# Side-chain changes in a nanobody against NifB

The target is a bacterial NifB sequence, possibly a single domain, from a protein that helps build the iron-molybdenum cofactor of nitrogenase. The site spans the edge of a β-sheet and the neighboring helices and loops.

Target sequence: MLIAVTSRDGREINQHFGHAERFLIYEVDGGDARLVDERKIERYCTGESDHSQRAHILSSIAGALVGCRALVCAQIGPGPLMELERLGLEAFTADGPIKATLVELAKVL

Starting nanobody: EVQLVESGGGQVETGGSLRLSCQASGSISDFLFVAWFRQRPGKEREFVATINWDGGSTTYGSSVKGRFTISRDNAKSTVYLQMNSLKPEDTAVYYCYAQGRLSKSWGQGTQVTVSS

A model of the two together, with the target as the first chain:
């Protein structure tokens, strides 16, 4: 299964959803996780209060997550969380080592 | 496996106040945030308020800002929503939501009805 994460360093899940400029895409299978793709996105939290721009950006972000079973961020606000789930994408929060965390999540998905 | 139970809903007149409670059946100290959502008749579920666990910072939906206050009592594993100056437009089922590490929980909801 494919799981996306937000990460500043490619080692740990340590980045807020709204600050991410890319997703790291991992293939998680058989107790292992490996990086298979990196998908660039427009940052959701730009300091702007324009709600129409945020809705457009969130739709584009959801498109960047096509084929992913889930997204894992260090933090995600309730607004974007609800919208991603309405679009059929489950979002989770965690911090810590990417691979171990994704193997843990995959056991309950 | 944390269950969330909302309470404090009911019927109240326009301009009145209600306080909703969201009690967790497990440890709430591991949550990253707790939020209130509502679903008004014929509408999609919408964000009302959130409180982050690490510093207690809060955020409100524009339609309730200045009228509603979210707070927490960690000793009671409870989050509150104080609703003042209620309007008929606030009539909805109010849901508690909590997100923690690789976990998320929804309450079953509590009805709030604001009469003219």
């Amino acid at each position: 299964m494919l799981i996306a994460v937000t990460s500043r360093d490619g080692r740990e899940i340590n980045q807020h959803f709204g600050h991410a400029e890319r997703f790291l895409i991992y293939e998680v299978d058989g107790g292992d996780a490996r990086l298979v793709d990196e998908r660039k996105i427009e940052r959701y939290c730009t300091g702007e209060s324009d709600h129409s721009q945020r809705a457009h950006i969130l739709s584009s972000i959801a498109g960047a997550l096509v084929g992913c079973r889930a997204l894992v961020c260090a933090q995600i606000g309730p607004g974007p969380l609800m919208e991603l789930e309405r679009l059929g994408l489950e979002a989770f929060t965690a911090d810590g080592p990417i691979k171990a965390t994704l193997v843990e999540l995959a056991k309950v998905l | 496996e944390v269950q969330l139970v909302e309470s404090g809903g009911g019927q109240v007149e326009t301009g009145g106040s209600l306080r909703l409670s969201c009690q967790a059946s497990g440890s709430i100290s591991d949550f990253l945030f707790v939020a209130w959502f509502r679903q008004r008749p014929g509408k999609e579920r919408e964000f009302v308020a959130t409180i982050n666990w690490d510093g207690g910072s809060t955020t409100y939906g524009s339609s309730v800002k200045g009228r509603f206050t979210i707070s927490r009592d960690n000793a009671k594993s409870t989050v509150y929503l104080q609703m003042n100056s209620l309007k008929p437009e606030d009539t909805a089922v109010y849901y508690c939501y909590a997100q923690g590490r690789l976990s998320k929980s929804w309450g079953q909801g509590t009805q709030v009805t604001v009469s003219s």

Numbering is sequential along each chain, with no antibody scheme applied. All structures and binding changes here are predictions, not measurements. Each mutant is made from and compared with the baseline, the best design up to that point.

## Thr50 to Ile and Leu102 to Ser

The binder's Thr50, in CDR2, rests on the target's Pro78. Leu102, in CDR3, hydrogen-bonds backbone to backbone with the target's Thr93 and nestles against Ala94, Thr101, Glu104 and Leu105.

Relative to the baseline, predicted binding deteriorates. No reliable pose emerges. Small, polar serine probably cannot fill leucine's place, though Ile50 may also contribute.

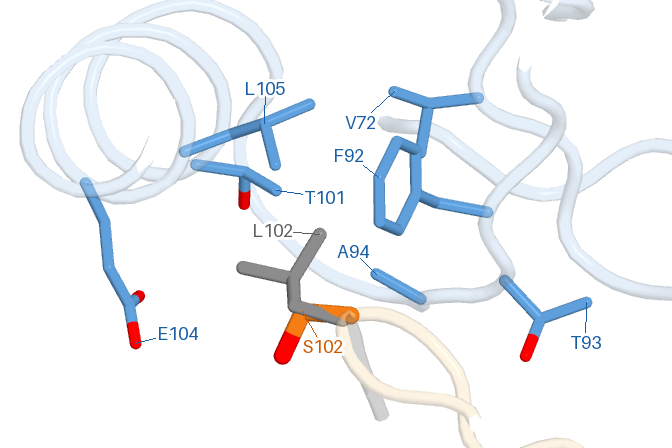
Leu102 to Ser, overlaid on the baseline pose near target Thr93 and Leu105, with old side chains gray, new ones orange and target residues blue. Only one of the repeated predictions is pictured each time, with dashes for its possible hydrogen bonds; the text counts only contacts that most of the models share.

## Arg101 to Ile and Leu102 to Met

In CDR3, Arg101 lies against the target's Ala94 and forms a salt bridge with its Glu104, which the binder's Leu102 also touches.

The computed verdict is destabilizing, and the mutant's placement is uncertain. Isoleucine cannot form the salt bridge, and methionine lacks leucine's branched shape; either could be responsible.

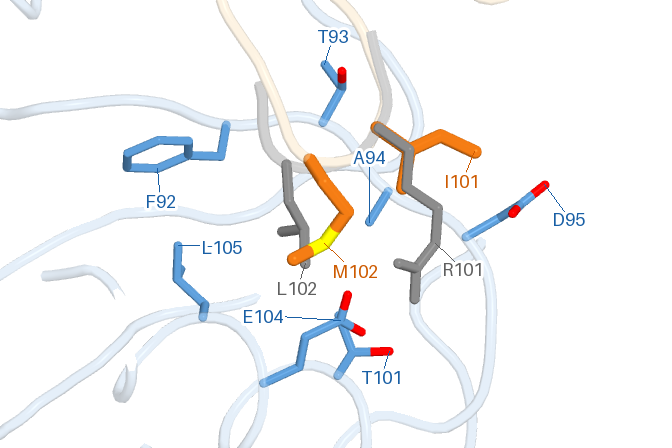
Arg101 to Ile and Leu102 to Met, overlaid on the baseline pose near target Ala94 and Glu104.

## Thr50 to Ile and Lys104 to Met

Thr50 contacts the target's Pro78. The binder's Lys104, in CDR3, pairs with the target's Glu85 and Glu90 and leans on Phe92.

This mutant is predicted to bind worse, with no dependable model of the complex. Methionine lacks the charge that suits the two glutamates, but Ile50 is an equally open suspect.

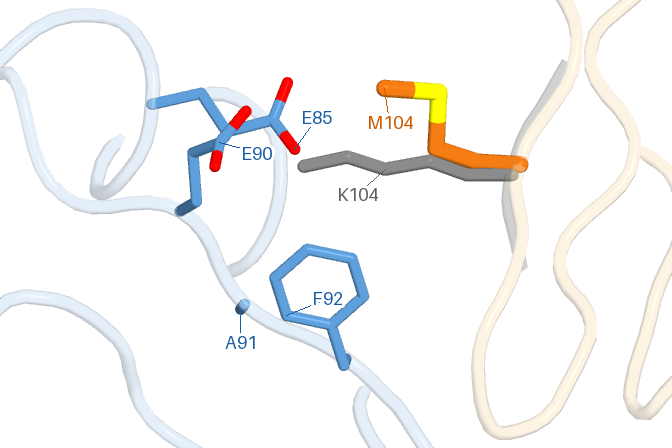
Lys104 to Met, overlaid on the baseline pose near target Glu85, Glu90 and Phe92.

## Leu32 to Asn and Phe33 to Tyr

In CDR1, Leu32 touches the target's Thr93, while Phe33 only grazes Ile76, Pro78 and Leu81.

For this pair, the predicted verdict is favorable, and both changes enter the baseline. Asn32 hydrogen-bonds to the target's Thr93. Tyr33 hydrogen-bonds to the backbone of the target's Ile76 and sits against Pro78. Both appear to supply partners for polar target atoms, so the credit cannot be divided.

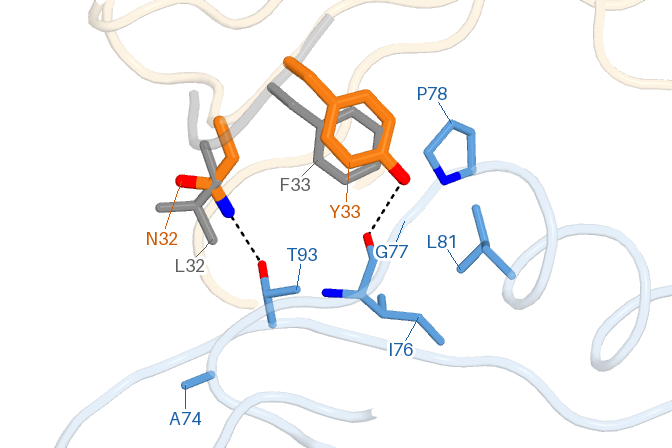
Leu32 to Asn and Phe33 to Tyr near target Ile76, Pro78 and Thr93.

## Trp53 to Phe

Trp53, in CDR2, has no consistent contact with the target.

As far as predicted binding goes, the change is neutral and is not kept. Phenylalanine also makes no lasting contact, so ring size probably matters little here.

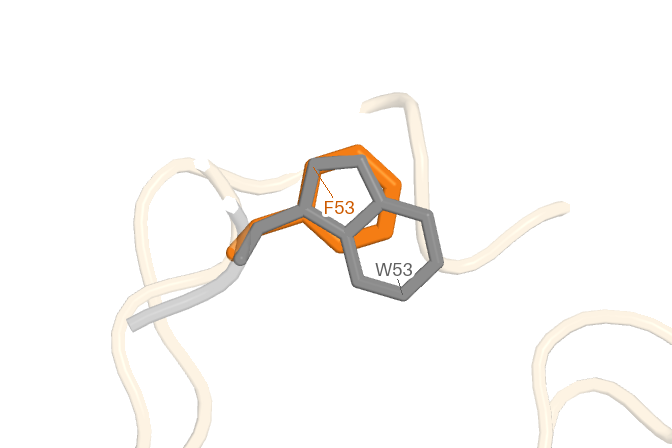
Trp53 to Phe, with no target residue close enough to draw.

## Gln99 to Leu

Gln99, in CDR3, hydrogen-bonds to the backbone of the target's Ala91 and touches Thr93.

Predicted binding is essentially unchanged, and glutamine stays. Leucine keeps the contact with the target's Thr93 but loses the hydrogen bond, suggesting that this bond is dispensable.

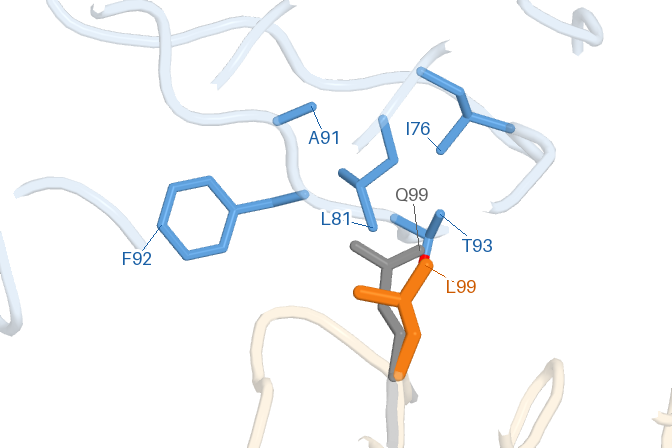
Gln99 to Leu near target Ala91 and Thr93.

## Lys104 to His

The binder's Lys104 bridges the target's Glu85 and Glu90 beside Phe92.

The computed verdict is neutral, so lysine remains. Histidine gives up the salt bridges, but lies against the target's Glu90 and Phe92 and hydrogen-bonds to the Ala91 backbone. Framework Arg45 also gains a backbone hydrogen bond to the target's Arg86. These contacts may offset the lost charge pairing.

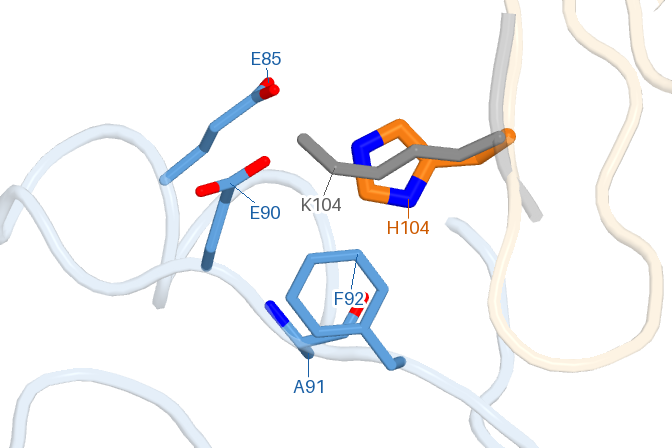
Lys104 to His near target Glu85, Glu90, Ala91 and Phe92.

## Tyr33 to Trp and Ser103 to Gly

Tyr33 engages the target's Ile76 backbone and Pro78. Ser103, in CDR3, merely brushes the target's Phe92.

This mutant is predicted to bind far worse and has no trustworthy pose. Tryptophan is bulkier and lacks tyrosine's hydroxyl, while glycine may loosen CDR3; their effects are not separated.

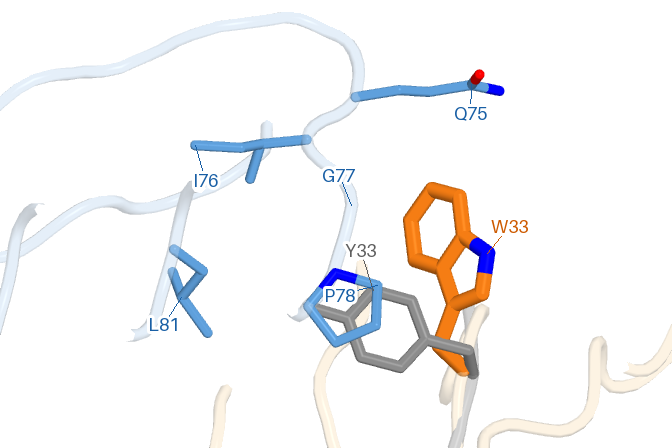
Tyr33 to Trp, overlaid on the baseline pose near target Ile76 and Pro78.

## Asn32 to Tyr and Arg101 to Lys

Asn32 hydrogen-bonds to the target's Thr93, and Arg101 meets its Ala94 and Glu104.

Here the predicted verdict is strongly unfavorable, and the binding geometry is unresolved. Tyrosine may crowd the interface, or lysine, despite keeping the charge, may not reproduce arginine's reach and hydrogen bonding.

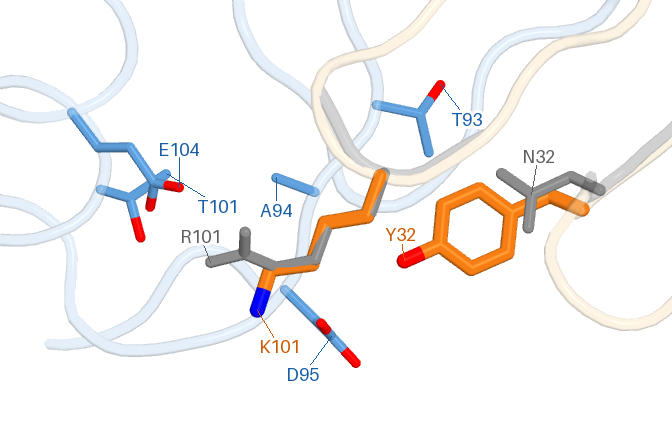
Asn32 to Tyr and Arg101 to Lys near target Thr93, Ala94 and Glu104.

## Leu102 to Ile

Leu102 pairs with the backbone of the target's Thr93 and fits among Ala94, Thr101, Glu104 and Leu105.

For predicted binding, this single change is severely detrimental, leaving no credible pose. Isoleucine is just as large and hydrophobic, but branches nearer the backbone. The pocket therefore seems to select for shape.

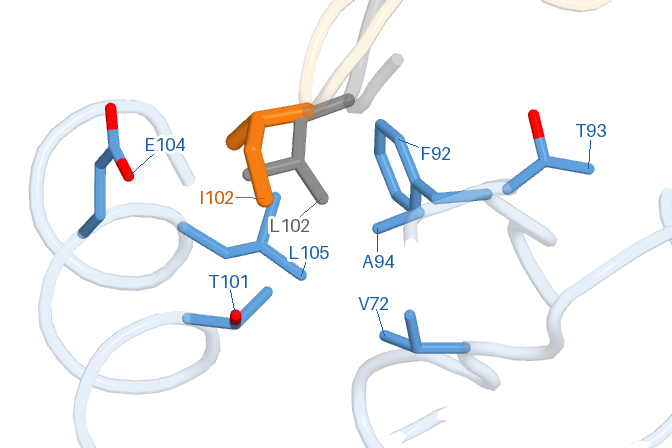
Leu102 to Ile near target Thr93, Ala94, Thr101, Glu104 and Leu105.

## Ser29 to Leu and Gln99 to His

Ser29, in CDR1, makes no sustained target contact. Gln99 touches the target's Thr93 and bonds to the Ala91 backbone.

Predicted binding improves, and both changes are carried forward. His99 lies against the target's Leu81, Phe92 and Thr93 and hydrogen-bonds to Thr93, while Leu29 makes no regular contact. The binder's Asn32 and Gly100 lose their hydrogen bonds to Thr93, and its Arg45 gains a backbone bond to the target's Arg86. Histidine's polar ring plausibly suits this partly hydrophobic spot, though it is not tested alone.

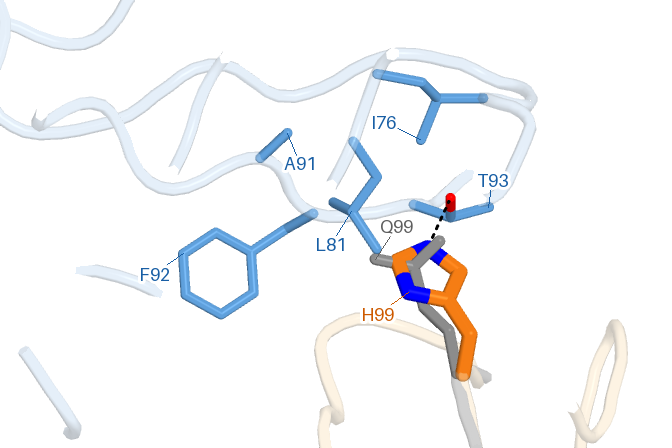
Gln99 to His near target Leu81, Phe92 and Thr93.

## His99 to Phe and Leu102 to His

His99 and Leu102 both hydrogen-bond to the target's Thr93, the first beside Leu81 and the second beside Leu105.

The computed verdict is strongly destabilizing, with no convincing placement. Phenylalanine's side chain cannot hydrogen-bond as histidine's does, and a polar ring probably fits leucine's pocket poorly. Either could account for the loss.

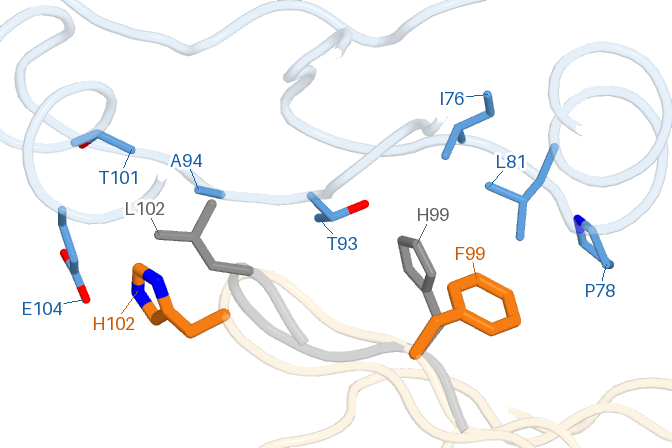
His99 to Phe and Leu102 to His, overlaid on the baseline pose near target Leu81, Thr93 and Glu104.

## Thr50 to Arg

Thr50 sits against the target's Pro78.

The mutant is predicted to bind better and becomes the baseline. Arginine touches the same proline and shows no new salt bridge. Its longer chain might cover the ring more fully, but the contacts leave the gain unexplained.

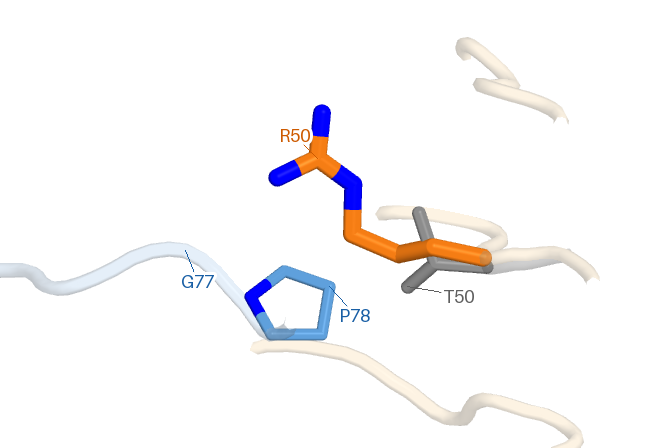
Thr50 to Arg near target Gly77 and Pro78.

## Asp30 to Asn and Arg50 to Thr

Asp30, in CDR1, has no persistent target contact, while Arg50 rests on the target's Pro78.

Taken together, the changes are predicted to be unfavorable. Asn30 forms no stable contact, and Thr50 still touches the proline. Undoing the arginine gain could explain the result, leaving the effect of Asn30 unknown.

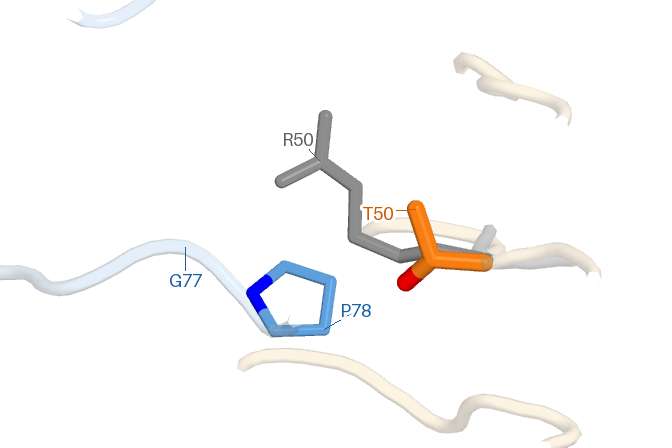
Arg50 to Thr near target Gly77 and Pro78.

## Arg50 to Thr and Gly55 to Asp

Arg50 contacts the target's Pro78, and Gly55, in CDR2, has no regular partner on the target.

In terms of predicted binding, the pair is detrimental. Thr50 retains the proline contact and Asp55 gains none. Losing arginine probably contributes, but aspartate may too.

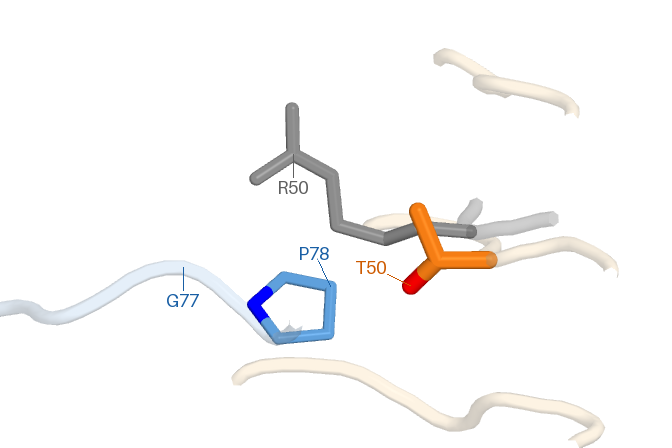
Arg50 to Thr beside target Gly77 and Pro78.

## Gly55 to Asp

Gly55, which does not steadily engage the target, now changes with the binder's Arg50 retained.

Predicted binding deteriorates sharply. Asp55 makes no lasting contact either, so the contacts offer no explanation; CDR2 may need glycine's backbone freedom. The loss is larger than with Thr50 present, suggesting that the two changes do not simply add.

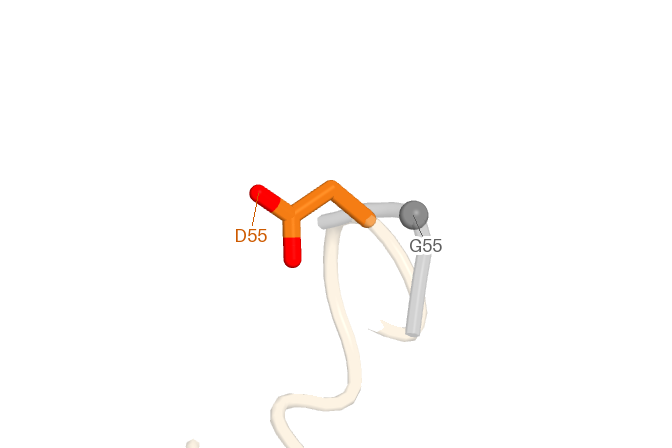
Gly55 to Asp, with no target residue near enough to draw.

## The design combining Leu29, Asn32, Tyr33, Arg50 and His99

The best design carries Ser29 to Leu, Leu32 to Asn, Phe33 to Tyr, Thr50 to Arg and Gln99 to His. It is predicted to bind far better than the starting nanobody, with moderate confidence in the modelled interface.

Final nanobody: EVQLVESGGGQVETGGSLRLSCQASGSILDFNYVAWFRQRPGKEREFVARINWDGGSTTYGSSVKGRFTISRDNAKSTVYLQMNSLKPEDTAVYYCYAHGRLSKSWGQGTQVTVSS

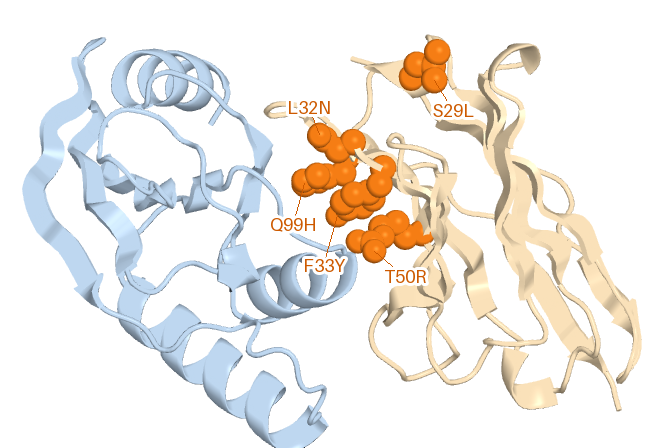
The final complex, with the target pale blue, the binder pale orange and side chains differing from the start as orange spheres.

## What the predictions favor against NifB

Along the target's strand, the predictions favor leucine at binder position 102, pairing with the Thr93 backbone and fitting beside Leu105. On either side, the binder's Arg101 meets the target's Glu104, and its Lys104 meets Glu85 and Glu90, although histidine is tolerated in place of that lysine. Position 99 accepts glutamine or leucine, but the best design has a polar histidine ring between the target's Leu81 and Thr93.

The target's Pro78, Leu81 and Met82 are covered mainly by aromatic binder residues: Tyr33, Phe37, Phe47, Tyr97 and Trp106. Tyr33 also hydrogen-bonds to the target's Ile76 backbone, and arginine is preferred to threonine at binder position 50. Framework Glu44 and Arg45 engage the target's Arg86.

The clearest binder changes to avoid are Leu102 to Ile and Gly55 to Asp, each very costly alone in the predictions. All other Leu102 replacements tried, both Arg101 replacements, Tyr32, Trp33, Ile50, Phe99, Gly103 and Met104 also warrant caution, though they appear only in paired changes.